Nanobody replacements against an acyl carrier protein

The target is an acyl carrier protein from Parasphingorhabdus, or possibly one domain of it. The site is a largely helical surface with adjoining loop residues, mixing acidic, small polar and hydrophobic side chains.

Target sequence: MMNDKFNEELADTMEIEVSQLTKDYELEESENWDSMTIVTTIALIDEHFGKSIDGEKLADCKTLGDIYGLIEAS

Starting nanobody sequence: EVQLVESGGGLVQPGGSLRLSCAASGRTDSIAIMAWFRQAPGQEREFVAGIYLKYGLKLYADSVRGRFTNSRDNSKNTLYLQMNSLRAEDTAVYYCAAKTELTVRRPNHPSIYDYWGQGTLVTVSS

Residues are numbered sequentially along each chain, not by an antibody scheme. Every structure here, and every gain, loss or tie, is computed rather than measured. Each candidate is made from the running best and compared with it.

1. The starting nanobody has no reliable modelled placement, so its contacts are unknown. Is replacing its CDR2 residue Leu57 with Asp predicted to impair binding? Yes, binding is predicted to suffer, and the start remains the running best. The candidate is not placed reliably either, so no contact explains the loss.

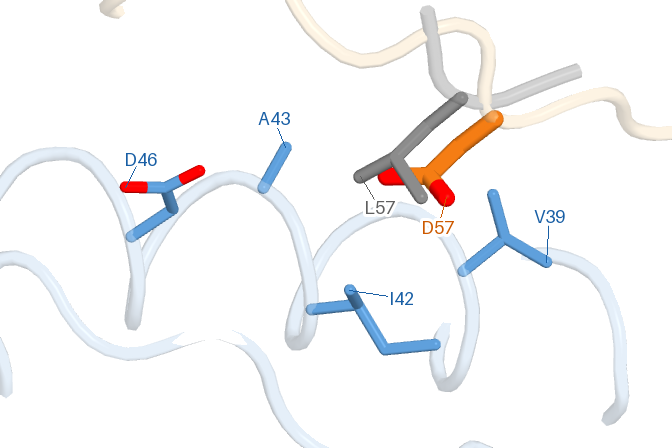
Leu57 to Asp near target Val39, Ile42, Ala43 and Asp46, with the old side chain gray, the new one orange and target residues blue, as in all close-ups. Only one of the repeated predictions is pictured each time, with dashes for its possible hydrogen bonds; some don't hold up in repeat predictions, and the text doesn't count them.

2. Binder Arg106, in CDR3, likewise has no known partners. Is the Arg106 to Gly variant predicted to be the better binder? No, it is predicted to be worse, and its placement stays uncertain. Glycine removes a positive charge and loosens the loop, either of which might hurt.

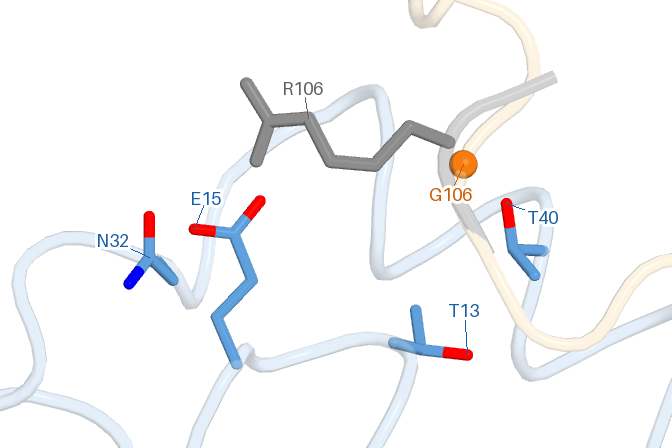
Arg106 to Gly near target Thr13, Glu15, Asn32 and Thr40.

3. Is Arg106 to Tyr, at the same binder position, expected to increase affinity? No, a decrease is expected, again without a trustworthy pose. A large aromatic does not stand in for arginine, which hints that size alone is not enough here.

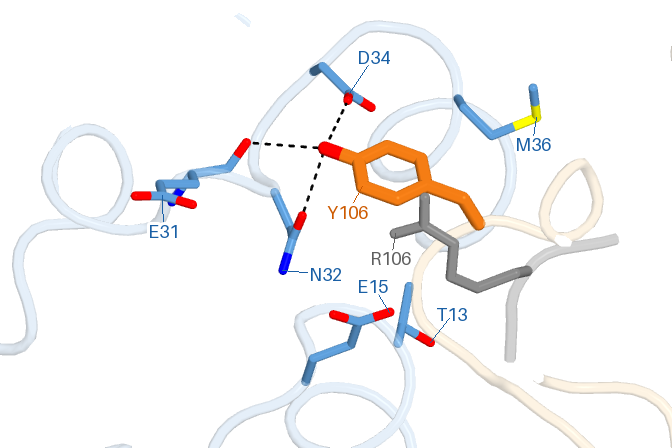
Arg106 to Tyr near target Thr13, Glu15, Asn32 and Met36.

4. Binder Tyr55 lies in CDR2 and Asn108 in CDR3, neither with established contacts. Do Tyr55 to Trp and Asn108 to Asp together impair predicted binding? No, they improve it greatly, and this candidate becomes the running best. It takes a well-defined pose, with Trp55 resting against target Ala43 and Asp46 and hydrogen bonding to Asp46, while Asp108 meets target Met36. The indole offers both a broad face and a hydrogen-bond donor, though this candidate cannot divide the credit.

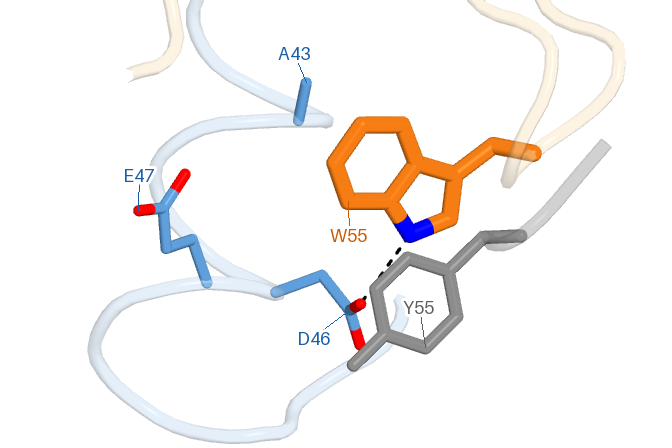
Tyr55 to Trp near target Ala43, Asp46 and Glu47.

5. Binder Trp55 holds target Ala43 and Asp46, and Arg105 in CDR3 forms a salt bridge with target Asp12. Is the variant with Trp55 to Tyr and Arg105 to Thr predicted to bind better? No, it is predicted to be worse. Tyr55 keeps the packing but lacks the hydrogen bond, and Thr105 only grazes target Asp12 and Thr40. Either lost polar interaction could be responsible.

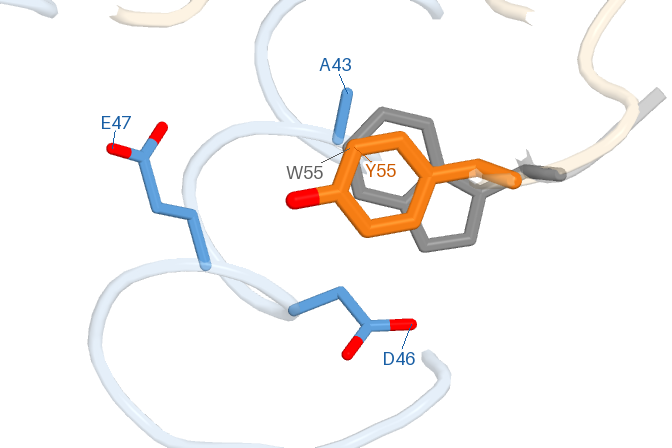
Trp55 to Tyr near target Ala43, Asp46 and Glu47.

6. Binder Tyr52, in CDR2, leans on target Thr40 and hydrogen bonds to it, while Val104, in CDR3, sits against target Ala43, Leu44 and Glu47. Are Tyr52 to Thr and Val104 to Glu expected to increase affinity? No, a large decrease is expected, and the pose becomes uncertain. Losing the ring may leave a gap, and glutamate probably suits neither the nonpolar patch nor the nearby Glu47.

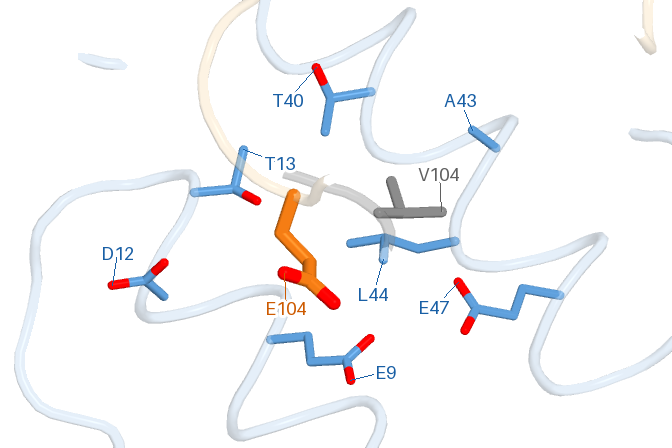
Val104 to Glu near target Thr40, Ala43, Leu44 and Glu47.

7. Binder Arg105 pairs with target Asp12. Is Arg105 to Thr alone predicted to impair binding? No, predicted binding is left about intact, and the running best is unchanged. Threonine merely brushes target Asp12 and Thr40, so the salt bridge seems dispensable. That points to the removal of Trp55 as the likelier cause of the loss in candidate 5.

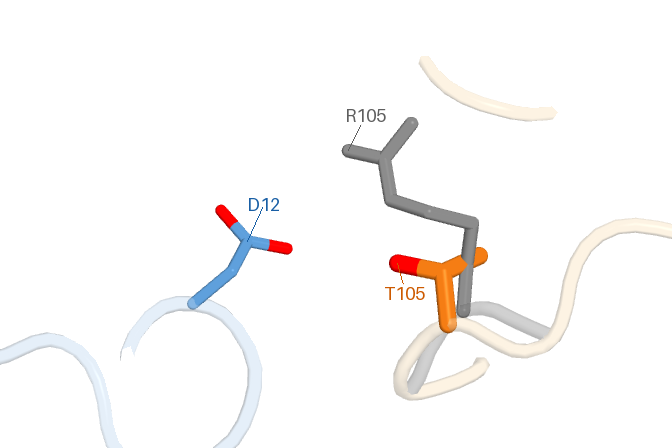
Arg105 to Thr near target Asp12.

8. Binder Arg106 lies along target Thr13, hydrogen bonds to its backbone and forms a salt bridge with target Glu15. Is the Arg106 to Lys variant predicted to be the better binder? No, it is predicted to be far worse, with no dependable placement. Lysine keeps the charge, so the likely need is for arginine's flat guanidinium group, which can donate hydrogen bonds in several directions. That also fits the glycine and tyrosine results.

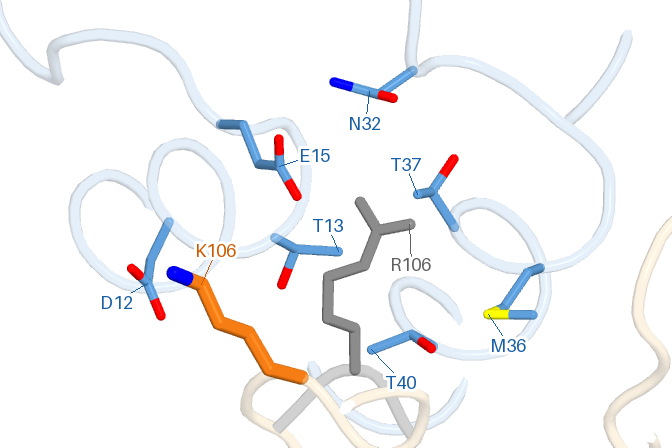
Arg106 to Lys near target Thr13, Glu15, Asn32 and Met36.

9. Binder Leu57 nestles among target Val39, Ile42 and Ala43, and Arg105 pairs with target Asp12. Are Leu57 to Phe and Arg105 to Pro expected to raise affinity? No, a decrease is expected. Phe57 no longer reaches Ala43, and Pro105 scarcely meets target Asp12 and Thr13. Binder Tyr52 picks up Val39, but Val104 loses Ala43 and Arg106 loses its backbone hydrogen bond. The bulkier ring or the proline's constraint on CDR3 may be unsettling its neighbours.

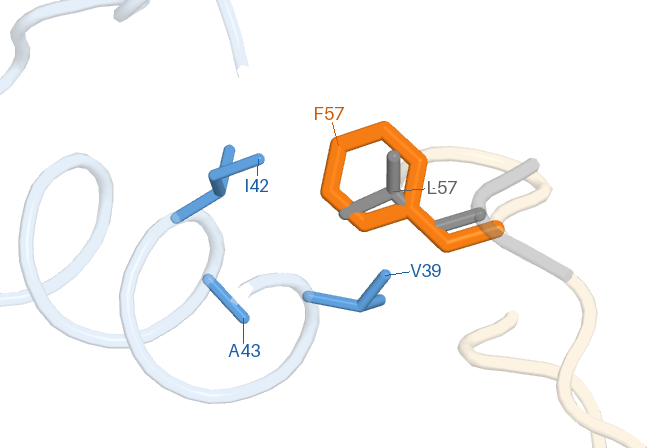
Leu57 to Phe near target Val39, Ile42 and Ala43.

10. Binder Leu59, in CDR2, covers target Met36 and Val39, and Asp108 also touches Met36. Are Leu59 to Ile and Asp108 to Thr predicted to impair binding? Yes, predicted binding is severely impaired, and the pose is no longer reliable. Both new side chains branch close to the backbone and may fit poorly around Met36, but their effects cannot be separated.

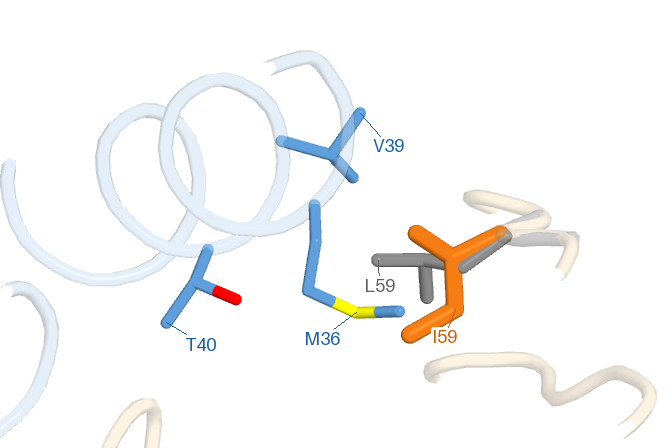
Leu59 to Ile, laid onto the earlier design's pose, near target Met36, Val39 and Thr40.

11. With the same contacts to target Met36 and Val39 in play, is the variant with Leu59 to Gln and Asp108 to Thr predicted to bind better? No, it is predicted to be far worse and cannot be placed with confidence. Thr108 is common to this candidate and the previous one, which makes it a suspect, although both also give up Leu59.

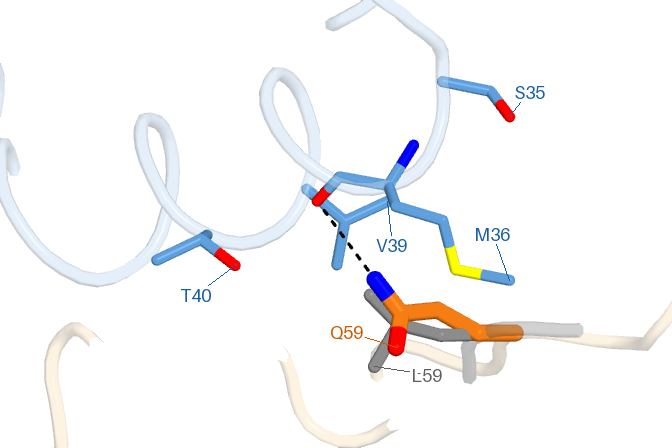
Leu59 to Gln near target Ser35, Met36, Val39 and Thr40.

12. Binder Tyr52 rests on target Thr40 and hydrogen bonds to it. Is Tyr52 to Phe expected to increase affinity? Yes, an increase is expected, and this becomes the running best. Phe52 gives up the hydrogen bond but contacts both Val39 and Thr40 of the target. Without a hydroxyl to accommodate, the ring probably settles better onto their methyl groups.

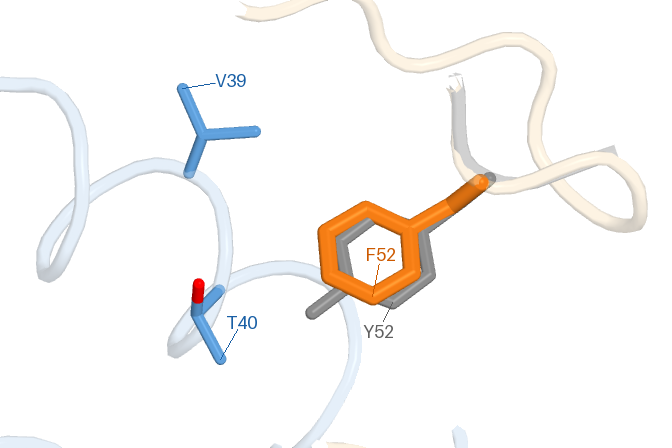
Tyr52 to Phe near target Val39 and Thr40.

13. Binder Lys54, in CDR2, makes no lasting contact with the target. Is Lys54 to Leu predicted to impair binding? Yes, the predicted loss is large, and the pose becomes doubtful. Direct contacts do not explain this, though a positive charge may help near an acidic surface even without a fixed partner.

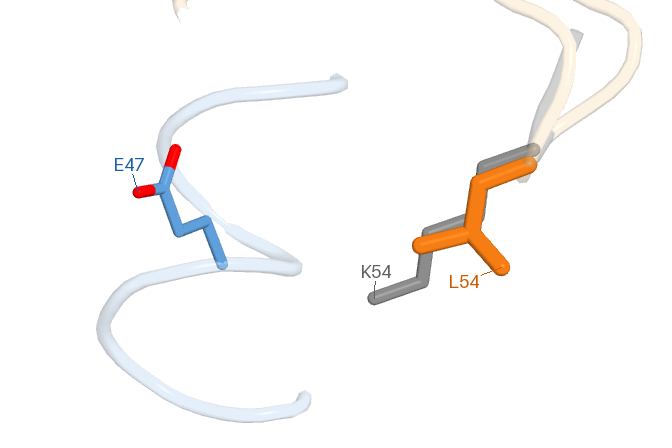
Lys54 to Leu near target Glu47.

14. Binder Leu57 contacts target Val39, Ile42 and Ala43, and Pro107, in CDR3, lies against target Met36. Is the variant with Leu57 to Phe and Pro107 to Ser predicted to be the better binder? No, it is predicted to be far worse. The pose shifts, with Phe57 meeting target Ile38, Val39, Ile42 and Gly55, and Ser107 nearly leaving Met36. Binder Lys54 gains a salt bridge to target Asp46, and Trp55 reaches target Ile42 and Ser52. However, binder Phe52 loses Thr40, Val104 loses Ala43, and Arg65 loses its hydrogen bond to target Ser35. A larger ring and a looser loop may each draw the binder off its seat.

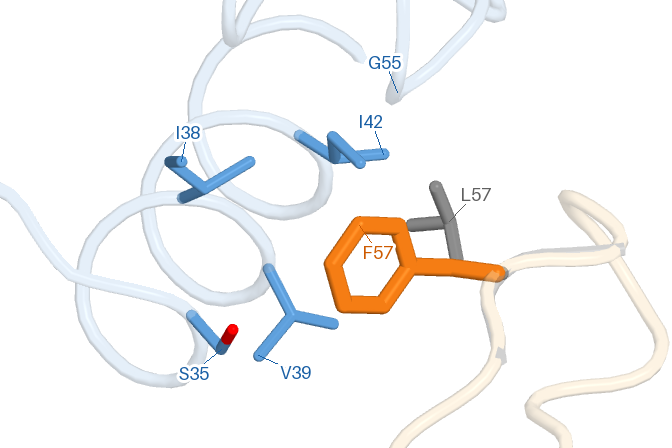
Leu57 to Phe, with the old binder laid onto the new pose, near target Ile38, Val39, Ile42 and Gly55.

15. Binder Arg105 still pairs with target Asp12. Is Arg105 to Thr expected to increase affinity now that Phe52 is present? No, essentially no change is expected, and the running best keeps arginine. Thr105 makes only glancing contact with target Thr40, again suggesting that the salt bridge adds little.

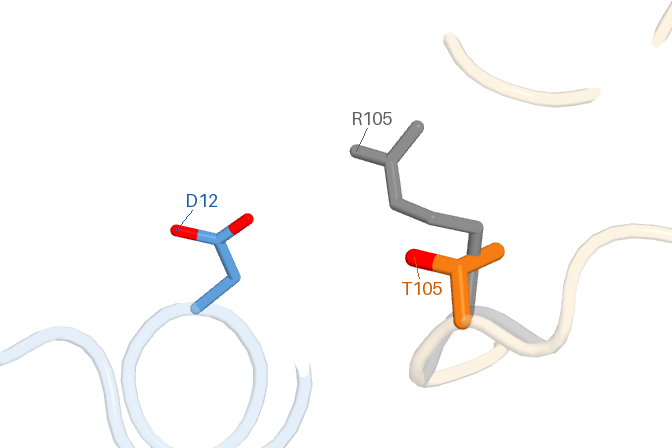
Arg105 to Thr near target Asp12.

16. In CDR3, binder Lys99 has no persistent target partner, and Val104 touches target Ala43 and Leu44. Are Lys99 to Tyr and Val104 to Leu predicted to impair binding? No, predicted binding improves greatly, making this the running best. Leu104 spans target Ala43, Leu44 and Glu47, binder Phe52 gains Ala43, and Arg105 now lies against Asp12. The longer leucine plausibly fills the patch better. Tyr99 has no regular target contact but might support the loop, so neither replacement can claim the gain alone.

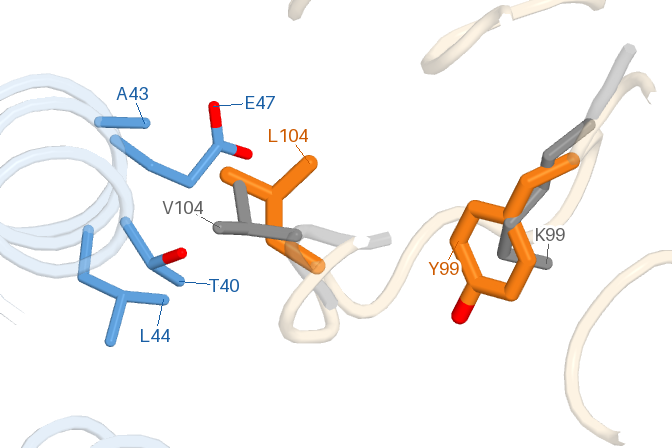
Val104 to Leu and Lys99 to Tyr, with target Thr40, Ala43, Leu44 and Glu47.

17. Binder Arg105 rests on target Asp12 and pairs with its charge, while His109, in CDR3, hydrogen bonds to target Glu15. Is the variant with Arg105 to Ile and His109 to Ser predicted to bind better? No, it is predicted to be far worse. Ile105 just skims target Thr13 and Thr40, and Ser109 falls out of contact. Binder Arg106 gains a hydrogen bond to target Thr37 but loses its salt bridge to Glu15. Since threonine was tolerated at 105, releasing Glu15 is the likelier cause, though isoleucine may contribute.

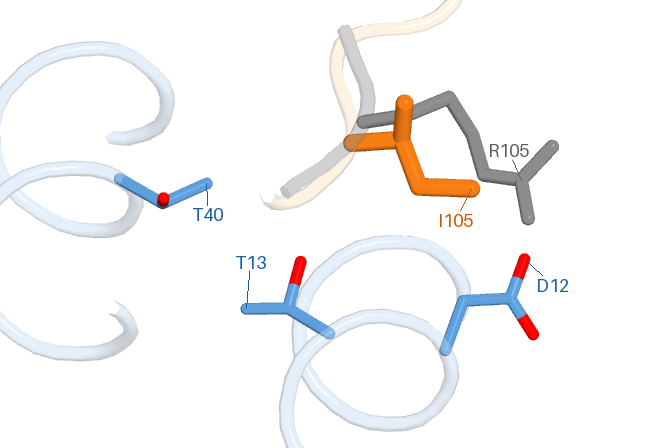
Arg105 to Ile near target Asp12, Thr13 and Thr40.

The overall best is candidate 16, which carries Tyr52 to Phe, Tyr55 to Trp, Lys99 to Tyr, Val104 to Leu and Asn108 to Asp. It has a confidently modelled interface and is predicted to bind far better than the start.

Final nanobody sequence: EVQLVESGGGLVQPGGSLRLSCAASGRTDSIAIMAWFRQAPGQEREFVAGIFLKWGLKLYADSVRGRFTNSRDNSKNTLYLQMNSLRAEDTAVYYCAAYTELTLRRPDHPSIYDYWGQGTLVTVSS

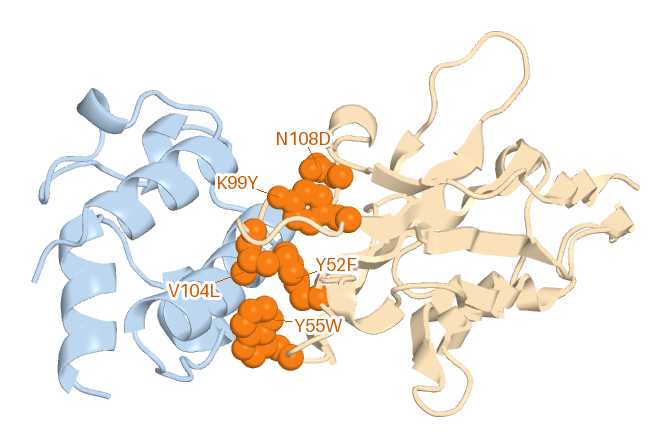
The whole final complex, with the target pale blue, the binder pale orange and side chains that differ from the start as orange spheres.

So what does this target want from a binder? The predictions favor close nonpolar cover of the helical face running from Met36 to Leu44. On the binder, that means a hydroxyl-free aromatic at 52 and leucines at 57, 59 and 104, with framework Phe47, Pro107 and Asp108 gathered around target Met36.

Along the acidic rim, they favor hydrogen-bond donors and positive charge. Binder Trp55 engages target Asp46, Lys54 pairs with Glu47 in the final model, and Arg106 and His109 hold Glu15. Position 106 appears to need arginine specifically, whereas 105 accepts threonine.

The predictions argue against Gly, Tyr or Lys at 106, Leu at 54 and Asp at 57. With less certainty, because they came in pairs, they also disfavor Thr at 52 or 108, Phe at 57, Ile or Gln at 59, Glu at 104, Pro or Ile at 105, and Ser at 107 or 109.